# Fitting a minibinder to a flatworm Brix domain protein

The binder covered a patch of strands on a Brix domain-containing protein from Platyhelminthes. Valine, leucine and tyrosine side chains formed the floor of this surface, prolines and polar residues lined its rim, and the target's N-terminal helix and the loop after it lay to one side.

Target sequence: MKRQALRLHRHLDWDGAGGEDADPDLEQSSQDDEYRWAGVEDPKLVLTTSRDPSSKLKQFAKELRFLFPNCQRVNRGNYQTADLVKACKANAVTDLLLVSETRGVPDGLIVSHLPFGPTAFFSLHNVLMRHDMPGVGHQPQELPQLVMHGFGSKLAQRLASILKHLFPVPKPDSRRVCSFTIVQHDYVSFRQYSYKTVSGQPELTEHGPRMELQLYRIVQGPLDEVDTAETEFVARPYMNTAKKRRLMAAAEEAAA

Starting binder, 64 residues in three helices: MDADLLMDVLWIKYRQAKKAGDSDLVDTAVKEMRALLAKHFPEFSDKHDEEEFREFIEELFSQR

Computed backbone of the complex, before any changes:
């Protein structure tokens, strides 16, 4: 059945076949300065961790760094957030990424677009590092094609834009794939693959890592201004209140 | 599921190659899509000539 097996879907095609969703004018009118240089200049990322990271969080950060073609990992040390953001701005860093953990389990990711925001806050779930996956092979090094499914709502389109701007535009012959799929309400499932043609048949090979991202907050400013920046989105009450408080406290600690 | 994802990847490759004017890459993407459909969706077995197949693929991915 074509409708089930070849499901029509929205792609965020970097080369201009963007979302078929209804309202590009809203995004343009409110967000032009945030991503003004997208598609003109490649993203330049800095990735760091919460303070005193466990060996597992360090390992996760190493794997995450290699997902992004132009990413430098920085040891957190005793940097204050404001100083880190200032240094990133001075070095033309487009996005600062911060990963955090609870008792050695990576469970938080902050993506802060620079210099003006937005900053998006995610909880991480079901993290499976490449190190723990059998048979994943070498990390693909090509610029990835991004496949994004289920990003139909206005919030989802905002999220897709935040995520896609972490990657440069790939060449058409790239064989690396990063898939982002919205599942179960507000979870984004991430997978990485490569494909090759064997005896005339294209086949996918999964390389990991695996994770689900759950967006819980967006603010209209960079990470060092989140206390004063205008809140764009905060997760709804059906999220467990104790878990939400823990995530927000962990994010404040990681960003302090 | 893997076949759906791979069709999406090949569609993106096709679109980007077409925009860039790289006819060899377009032909490669089309052949790969045919092979994938023949293997995983035999009800779409190759009954189309090249022009009909391209029209079929373009219509398939233009709908929502």
């Amino acid at each position: 059945m074509k409708r089930q097996a070849l499901r029509l879907h929205r792609h965020l095609d970097w080369d201009g076949a963007g979302g078929e969703d209804a309202d590009p004018d809203l995004e343009q009118s409110s967000q032009d300065d945030e991503y003004r240089w997208a598609g003109v200049e490649d993203p330049k990322l800095v990735l760091t961790t919460s303070r005193d990271p466990s060996s597992k969080l360090k390992q996760f950060a190493k794997e995450l760094r290699f997902l992004f073609p132009n990413c430098q990992r920085v040891n957190r040390g005793n940097y204050q957030t404001a100083d880190l953001v200032k240094a990133c701005k001075a070095n033309a860093v487009t996005d600062l990424l911060l990963v955090s953990e609870t008792r050695g389990v990576p469970d938080g990711l902050i993506v802060s677009h620079l210099p003006f925001g937005p900053t998006a806050f995610f909880s991480l779930h079901n993290v499976l590092m490449r190190h723990d996956m059998p048979g994943v092979g070498h990390q693909p090094q090509e610029l990835p094609q991004l496949v994004m499914h289920g990003f139909g709502s206005k919030l989802a389109q905002r999220l897709a834009s935040i995520l896609k701007h972490l990657f440069p535009v790939p060449k058409p012959d790239s064989r690396r794939v990063c898939s982002f799929t919205i599942v179960q309400h507000d979870y984004v499932s991430f997978r990485q693959y490569s494909y090759k043609t064997v005896s005339g048949q294209p086949e996918l090979t999964e390389h990991g890592p695996r994770m689900e991202l759950q967006l819980y907050r967006i603010v209209q400013g960079p990470l060092d201004e989140v206390d004063t920046a205008e809140t764009e989105f905060v997760a709804r009450p059906y999220m467990n209140t104790a878990k939400k408080r823990r995530l927000m406290a962990a994010a404040e600690e990681a960003a302090a | 599921m893997d076949a759906d994802l791979l069709m999406d990847v090949l569609w993106i490759k096709y679109r980007q190659a077409k925009k860039a004017g790289d006819s060899d890459l377009v032909d490669t993407a089309v052949k790969e899509m045919r092979a994938l459909l023949a293997k995983h969706f035999p009800e779409f077995s190759d009954k189309h000539d090249e022009e009909e197949f391209r029209e079929f693929i373009e219509e398939l991915f233009s709908q929502r």

The binder's first helix lay across target Val147, Val177, Tyr193, Tyr195 and Leu204. Its second reached target Pro172, Thr197 and Pro202, and its third met the N-terminal segment. All structures and outcomes here were computed, with each predicted complex judged at its interface, and none was measured.

## 1. Leu5 to Phe and Leu25 to Ala

Replacing binder Leu5 with Phe and Leu25 with Ala was predicted to be harmful relative to the starting design. Leu5, in the first helix, had nestled among target Val147, Ser179, Tyr193 and Leu204, while Leu25, in the second, had rested on target Pro172 and Asp173. The variant could not be placed reliably. A rigid ring may have fitted poorly, or alanine may have left the proline uncovered, but the effects could not be separated.

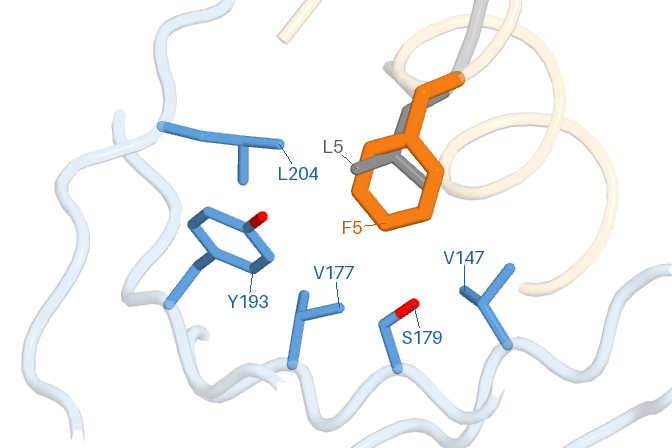
Binder Leu5 to Phe near target Val147, Tyr193 and Leu204, with the old side chain gray, the new one orange and target residues blue. The close-ups each come from a single predicted structure, whose polar contacts are dashed; the description keeps to bonds found in a majority of the models.

## 2. Asp4 to Arg, Arg15 to Met and Arg64 to Leu

Changing binder Asp4 to Arg, Arg15 to Met and Arg64 to Leu left the prediction about level. In a shifted pose, position 4 left target Ala5 to lie against Trp14 and His149, hydrogen bonding to that histidine and the Leu12 backbone. At the binder's tail, Leu64 met target Trp14, ending a like-charge encounter with target Arg10. Met15 lost a glancing contact with target Asp13. The chemistry looked attractive but brought no net gain, and the starting design remained the running best.

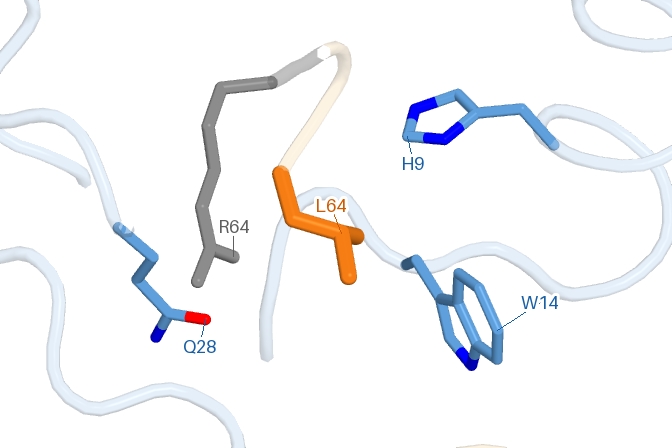
Binder Arg64 to Leu near target His9, Trp14 and Gln28, with the old binder laid onto the new pose.

## 3. Phe44 to Tyr

On its own, binder Phe44 to Tyr was predicted to be harmless, though it offered no advantage and was not kept. This loop phenylalanine had touched target Met1, whereas tyrosine found no lasting partner. The contact with the very tip of the target apparently counted for little.

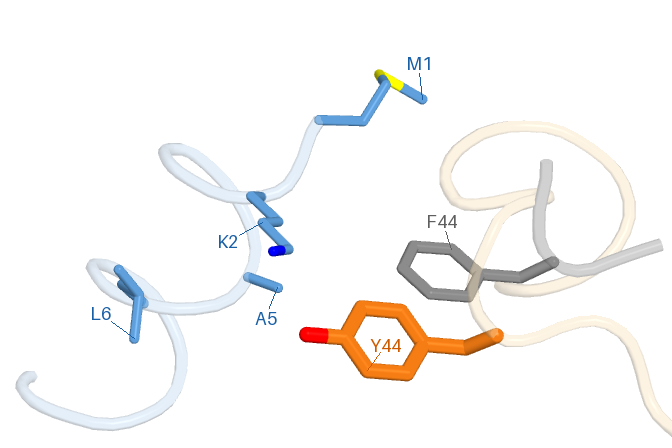
Binder Phe44 to Tyr, shown with target Met1, Lys2, Ala5 and Leu6.

## 4. Glu32 to Tyr and Leu60 to Met

The design carrying Glu32 to Tyr and Leu60 to Met came out behind in the prediction. Glu32, in the binder's second helix, had hydrogen bonded to target Thr197 and leaned on Pro202. Leu60, in the third, had met target Leu6 and Leu8. No dependable binding arrangement emerged. Trading a carboxylate for a bulky ring was a plausible cause, although the methionine could have contributed.

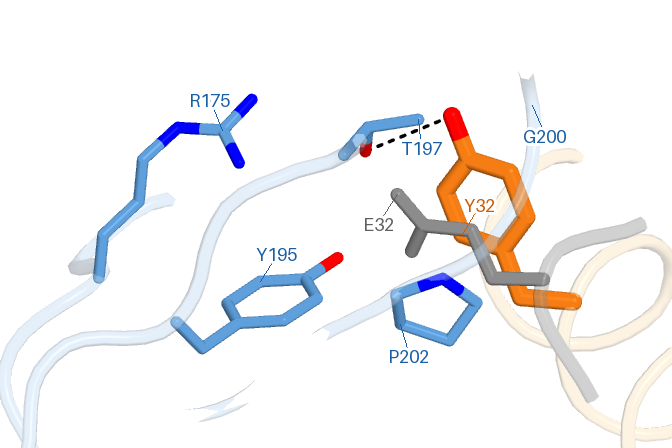
Binder Glu32 to Tyr beside target Tyr195, Thr197 and Pro202.

## 5. Met7 to Tyr and Glu32 to Met

With Met7 to Tyr and Glu32 to Met, the binder was predicted to bind much more weakly. Met7, in the first helix, had lain against target Leu6. Methionine at position 32 kept roughly the reach of glutamate but lacked the oxygens suited to bonding with target Thr197. The pose was too uncertain to show whether that loss or the larger ring at position 7 mattered more.

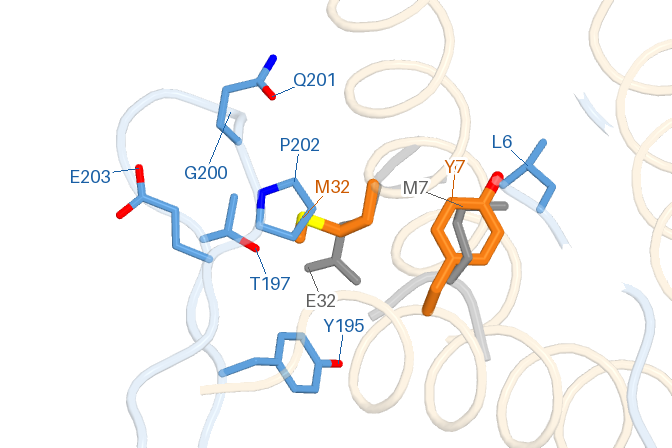
Binder Met7 to Tyr and Glu32 to Met, laid onto the earlier pose near target Leu6, Thr197 and Pro202.

## 6. Asp4 to Phe, Phe41 to Tyr and Leu60 to Arg

Together, binder Asp4 to Phe, Phe41 to Tyr and Leu60 to Arg were expected to make little difference, and none was retained. Asp4 and the loop residue Phe41 had both touched target Ala5, and Leu60 had covered target Leu6 and Leu8. None of the new side chains held a contact. The binder shifted, and its Lys13 gained a hydrogen bond to the backbone of target Ser174. These contacts with the target's N-terminal helix therefore seemed replaceable.

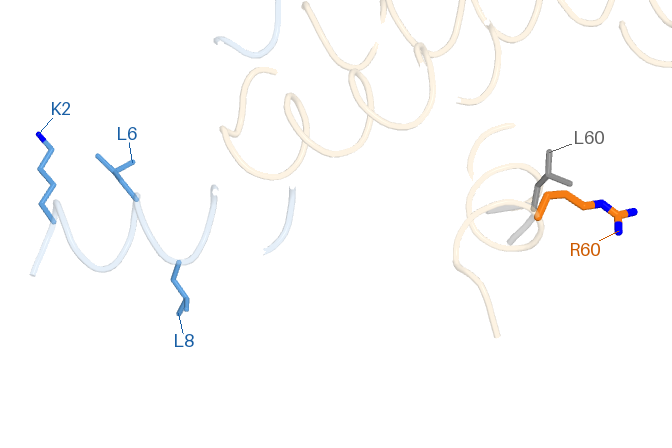
Binder Leu60 to Arg, shown with target Lys2, Leu6 and Leu8.

## 7. Arg15 to Val, Glu32 to Arg and Lys39 to Glu

The combination of binder Arg15 to Val, Glu32 to Arg and Lys39 to Glu was expected to hurt badly. Arg15 had only grazed target Asp13, but the other replacements reversed charges on the second helix, where Glu32 had engaged target Thr197 and Lys39 had rested on target Gln201. The binder found no convincing position. A long, positive side chain at position 32 may have been unwelcome near target Arg175, though this design did not isolate it.

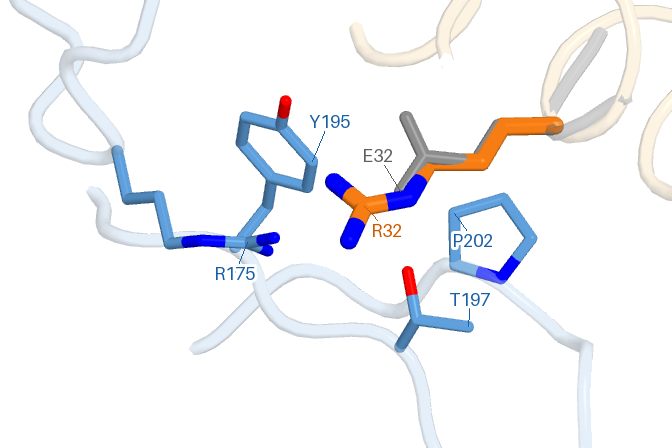
Binder Glu32 to Arg, laid onto the earlier pose beside target Arg175, Tyr195, Thr197 and Pro202.

## 8. Leu37 to Arg

Binder Leu37 to Arg came out about even with the running best in the prediction. The leucine, in the second helix, had contacted target Leu6, and arginine kept no steady hold there. As the pose moved, binder Lys13 bonded to the target Ser174 backbone and binder Arg64 formed a salt bridge with target Asp13. These gains may have offset a modest loss, and the replacement was not kept.

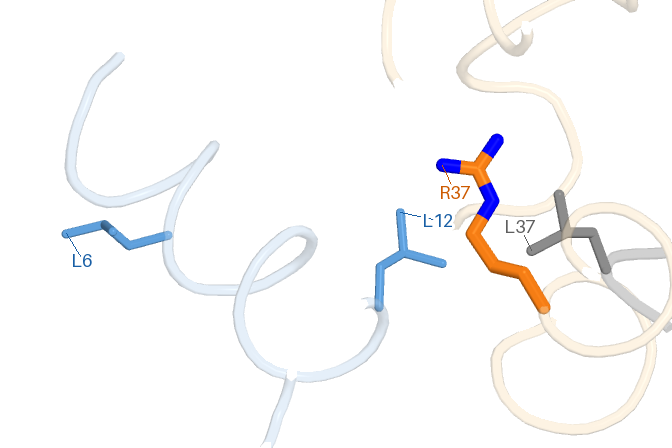
Binder Leu37 to Arg, shown with target Leu6 and Leu12.

## 9. Leu6 to Ala

The single replacement of binder Leu6 with Ala was predicted to weaken binding. From the first helix, this leucine had reached between target Tyr195, Pro202, Glu203 and Leu204. With only a methyl group left, the binder could no longer be positioned with confidence. Since nothing else changed, the likely reading was that this largely nonpolar hollow needed filling.

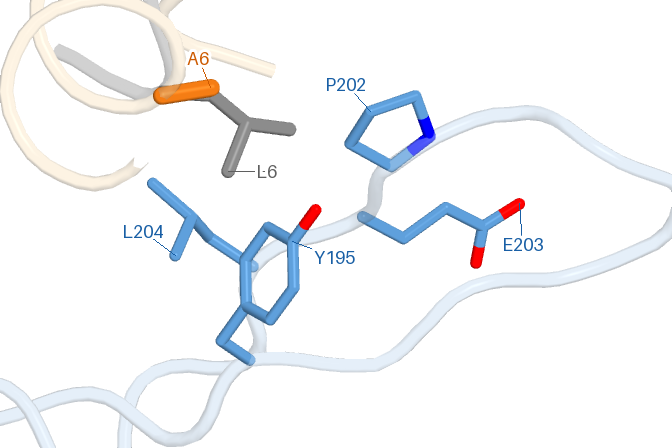
Binder Leu6 to Ala among target Tyr195, Pro202, Glu203 and Leu204.

## 10. Asp2 to Gly and Leu6 to His

Pairing binder Asp2 to Gly with Leu6 to His was predicted to be harmful. Asp2, just ahead of the first helix, had made no persistent contact, so suspicion fell on position 6. Histidine offered bulk, but its flat, polar ring was probably a poor substitute for leucine against target Tyr195 and Leu204. There was no trustworthy pose to confirm this, and glycine might also have loosened the start of the helix.

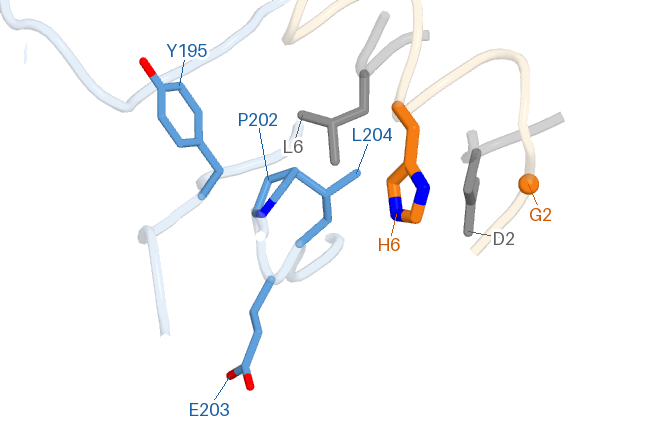
Binder Leu6 to His and Asp2 to Gly, shown with target Tyr195, Pro202, Glu203 and Leu204.

## 11. Leu5 to Lys, Leu6 to Tyr and Phe44 to Glu

A design with Leu5 to Lys, Leu6 to Tyr and Phe44 to Glu came out far behind in the prediction, leaving the starting design still the running best. Lysine put a charge where binder Leu5 had met target Val147 and Leu204, tyrosine enlarged the neighbor that had faced target Tyr195, and glutamate replaced the ring beside target Met1. The binder's placement was unresolved, but losing both leucines seemed the likeliest cause.

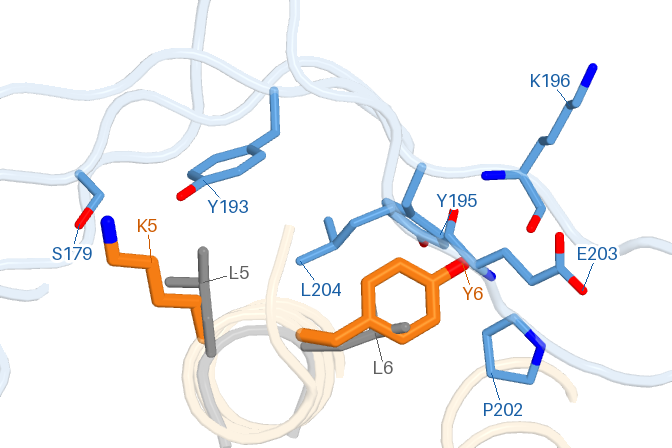
Binder Leu5 to Lys and Leu6 to Tyr, laid onto the earlier pose near target Tyr193, Tyr195 and Leu204.

## 12. Glu32 to Asp

With Glu32 to Asp alone, the binder was predicted to bind more tightly, and this became the running best. Aspartate preserved the hydrogen bond to target Thr197 and the contact with Pro202, and added a hydrogen bond to target Tyr195. The pose adjusted, bringing binder Lys13 against target Gln145 and into a bond with the Ser174 backbone. The shorter side chain apparently placed the same carboxylate better between the tyrosine and threonine hydroxyls. A preference for an acid here also fitted the setbacks in designs carrying Tyr, Met or Arg.

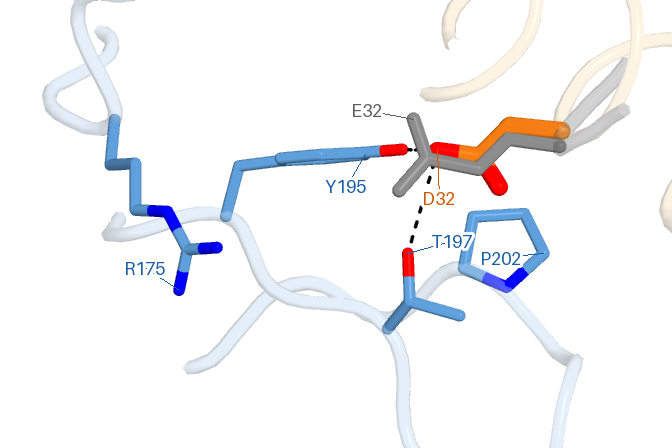
Binder Glu32 to Asp beside target Arg175, Tyr195, Thr197 and Pro202.

## 13. Leu10 to Ala, Ile12 to Val and Glu59 to Asp

Added to the Asp32 binder, Leu10 to Ala, Ile12 to Val and Glu59 to Asp were expected to help, and all were carried forward. In the first helix, Leu10 had pressed on target Tyr195 and Pro202, whereas alanine only brushed Tyr195. Position 12 moved from target Val147 to Gln145, and position 59, in the third helix, had no stable contact before or after. Binder Val9 gained target Tyr195, while binder Leu5 lost target Val147 and binder Lys13 lost target Gln145. Smaller side chains may have let the helix settle, but the contacts did not clearly explain the gain.

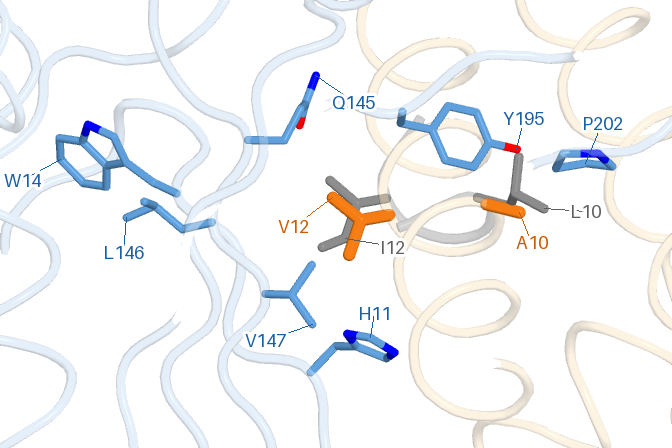
Binder Ile12 to Val and Leu10 to Ala near target Gln145, Val147, Tyr195 and Pro202.

## 14. Leu6 to Met, Gln16 to Trp and Ala35 to Asn

Binder Leu6 to Met, Gln16 to Trp and Ala35 to Asn were together predicted to be very harmful and were dropped. Trp16, in the first helix, extended glutamine's contact with target Pro172 to Ala17, Val169 and Pro170, and binder Ala20 also reached Pro172. In the second helix, Asn35 bonded to the backbone of target Gly200, replacing a bond from the binder's backbone to target Gln201. Met6, however, kept only target Leu204, giving up Tyr195, Pro202 and Glu203. That loss may have outweighed the additions at the rim, in keeping with the other replacements of binder Leu6.

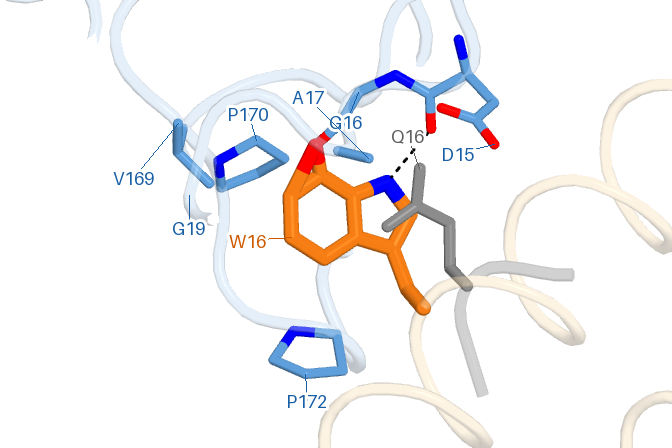
Binder Gln16 to Trp near target Ala17, Val169, Pro170 and Pro172.

## 15. Leu36 to Ile and Phe61 to Tyr

The design with Leu36 to Ile and Phe61 to Tyr came out ahead of the running best in the prediction, and both replacements were kept. Ile36, in the second helix, sat on target Pro202 as leucine had. In the third helix, Phe61 had scarcely reached target His9, whereas Tyr61 lay against target Arg10 and Leu12. Binder Leu5 also regained target Val147. A ring with a polar tip may have suited this partly charged loop, but neither replacement could be credited alone.

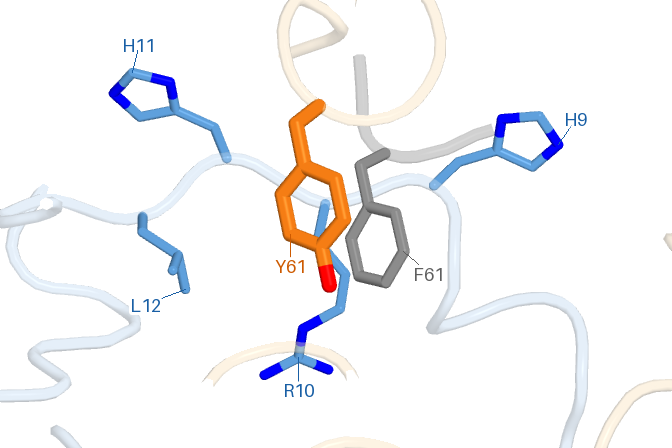
Binder Phe61 to Tyr beside target His9, Arg10, His11 and Leu12.

## The resulting binder

Design 15 was the overall best and came out far ahead of the start in the prediction. It carried Leu10 to Ala, Ile12 to Val, Glu32 to Asp, Leu36 to Ile, Glu59 to Asp and Phe61 to Tyr. Its interface was confidently modelled and included salt bridges from binder Asp4, Asp8 and Arg15 to target Arg7, Arg10 and Asp15, respectively.

Final sequence: MDADLLMDVAWVKYRQAKKAGDSDLVDTAVKDMRAILAKHFPEFSDKHDEEEFREFIEDLYSQR

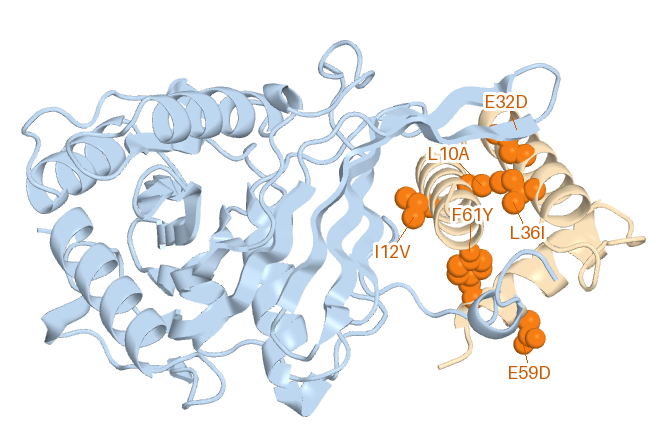
The whole final complex, with the target pale blue, the binder pale orange and side chains that differ from the start as orange spheres.

## What this target wants from a binder

The predictions favored leucines at binder positions 5 and 6, seated on the nonpolar floor around target Tyr193, Tyr195 and Leu204. Every design that altered either fell behind, although only Leu6 to Ala was tested alone. They also favored a short acid at position 32, hydrogen bonding to target Tyr195 and Thr197, which was the only gain traced to a single replacement.

Around that core, the favored binder had small side chains at positions 10 and 12, isoleucine at 36 against target Pro202, and tyrosine at 61 against the target's N-terminal loop, each supported only in combination. Binder positions 4, 15, 37, 41, 44, 60 and 64 each accepted a replacement with little net effect.

The changes to avoid were shrinking binder Leu6 and, on less direct evidence, putting aromatic, polar or more flexible side chains in place of the paired leucines or removing the acid at position 32. Extra contacts at the rim did not rescue predicted binding when the central packing was lost.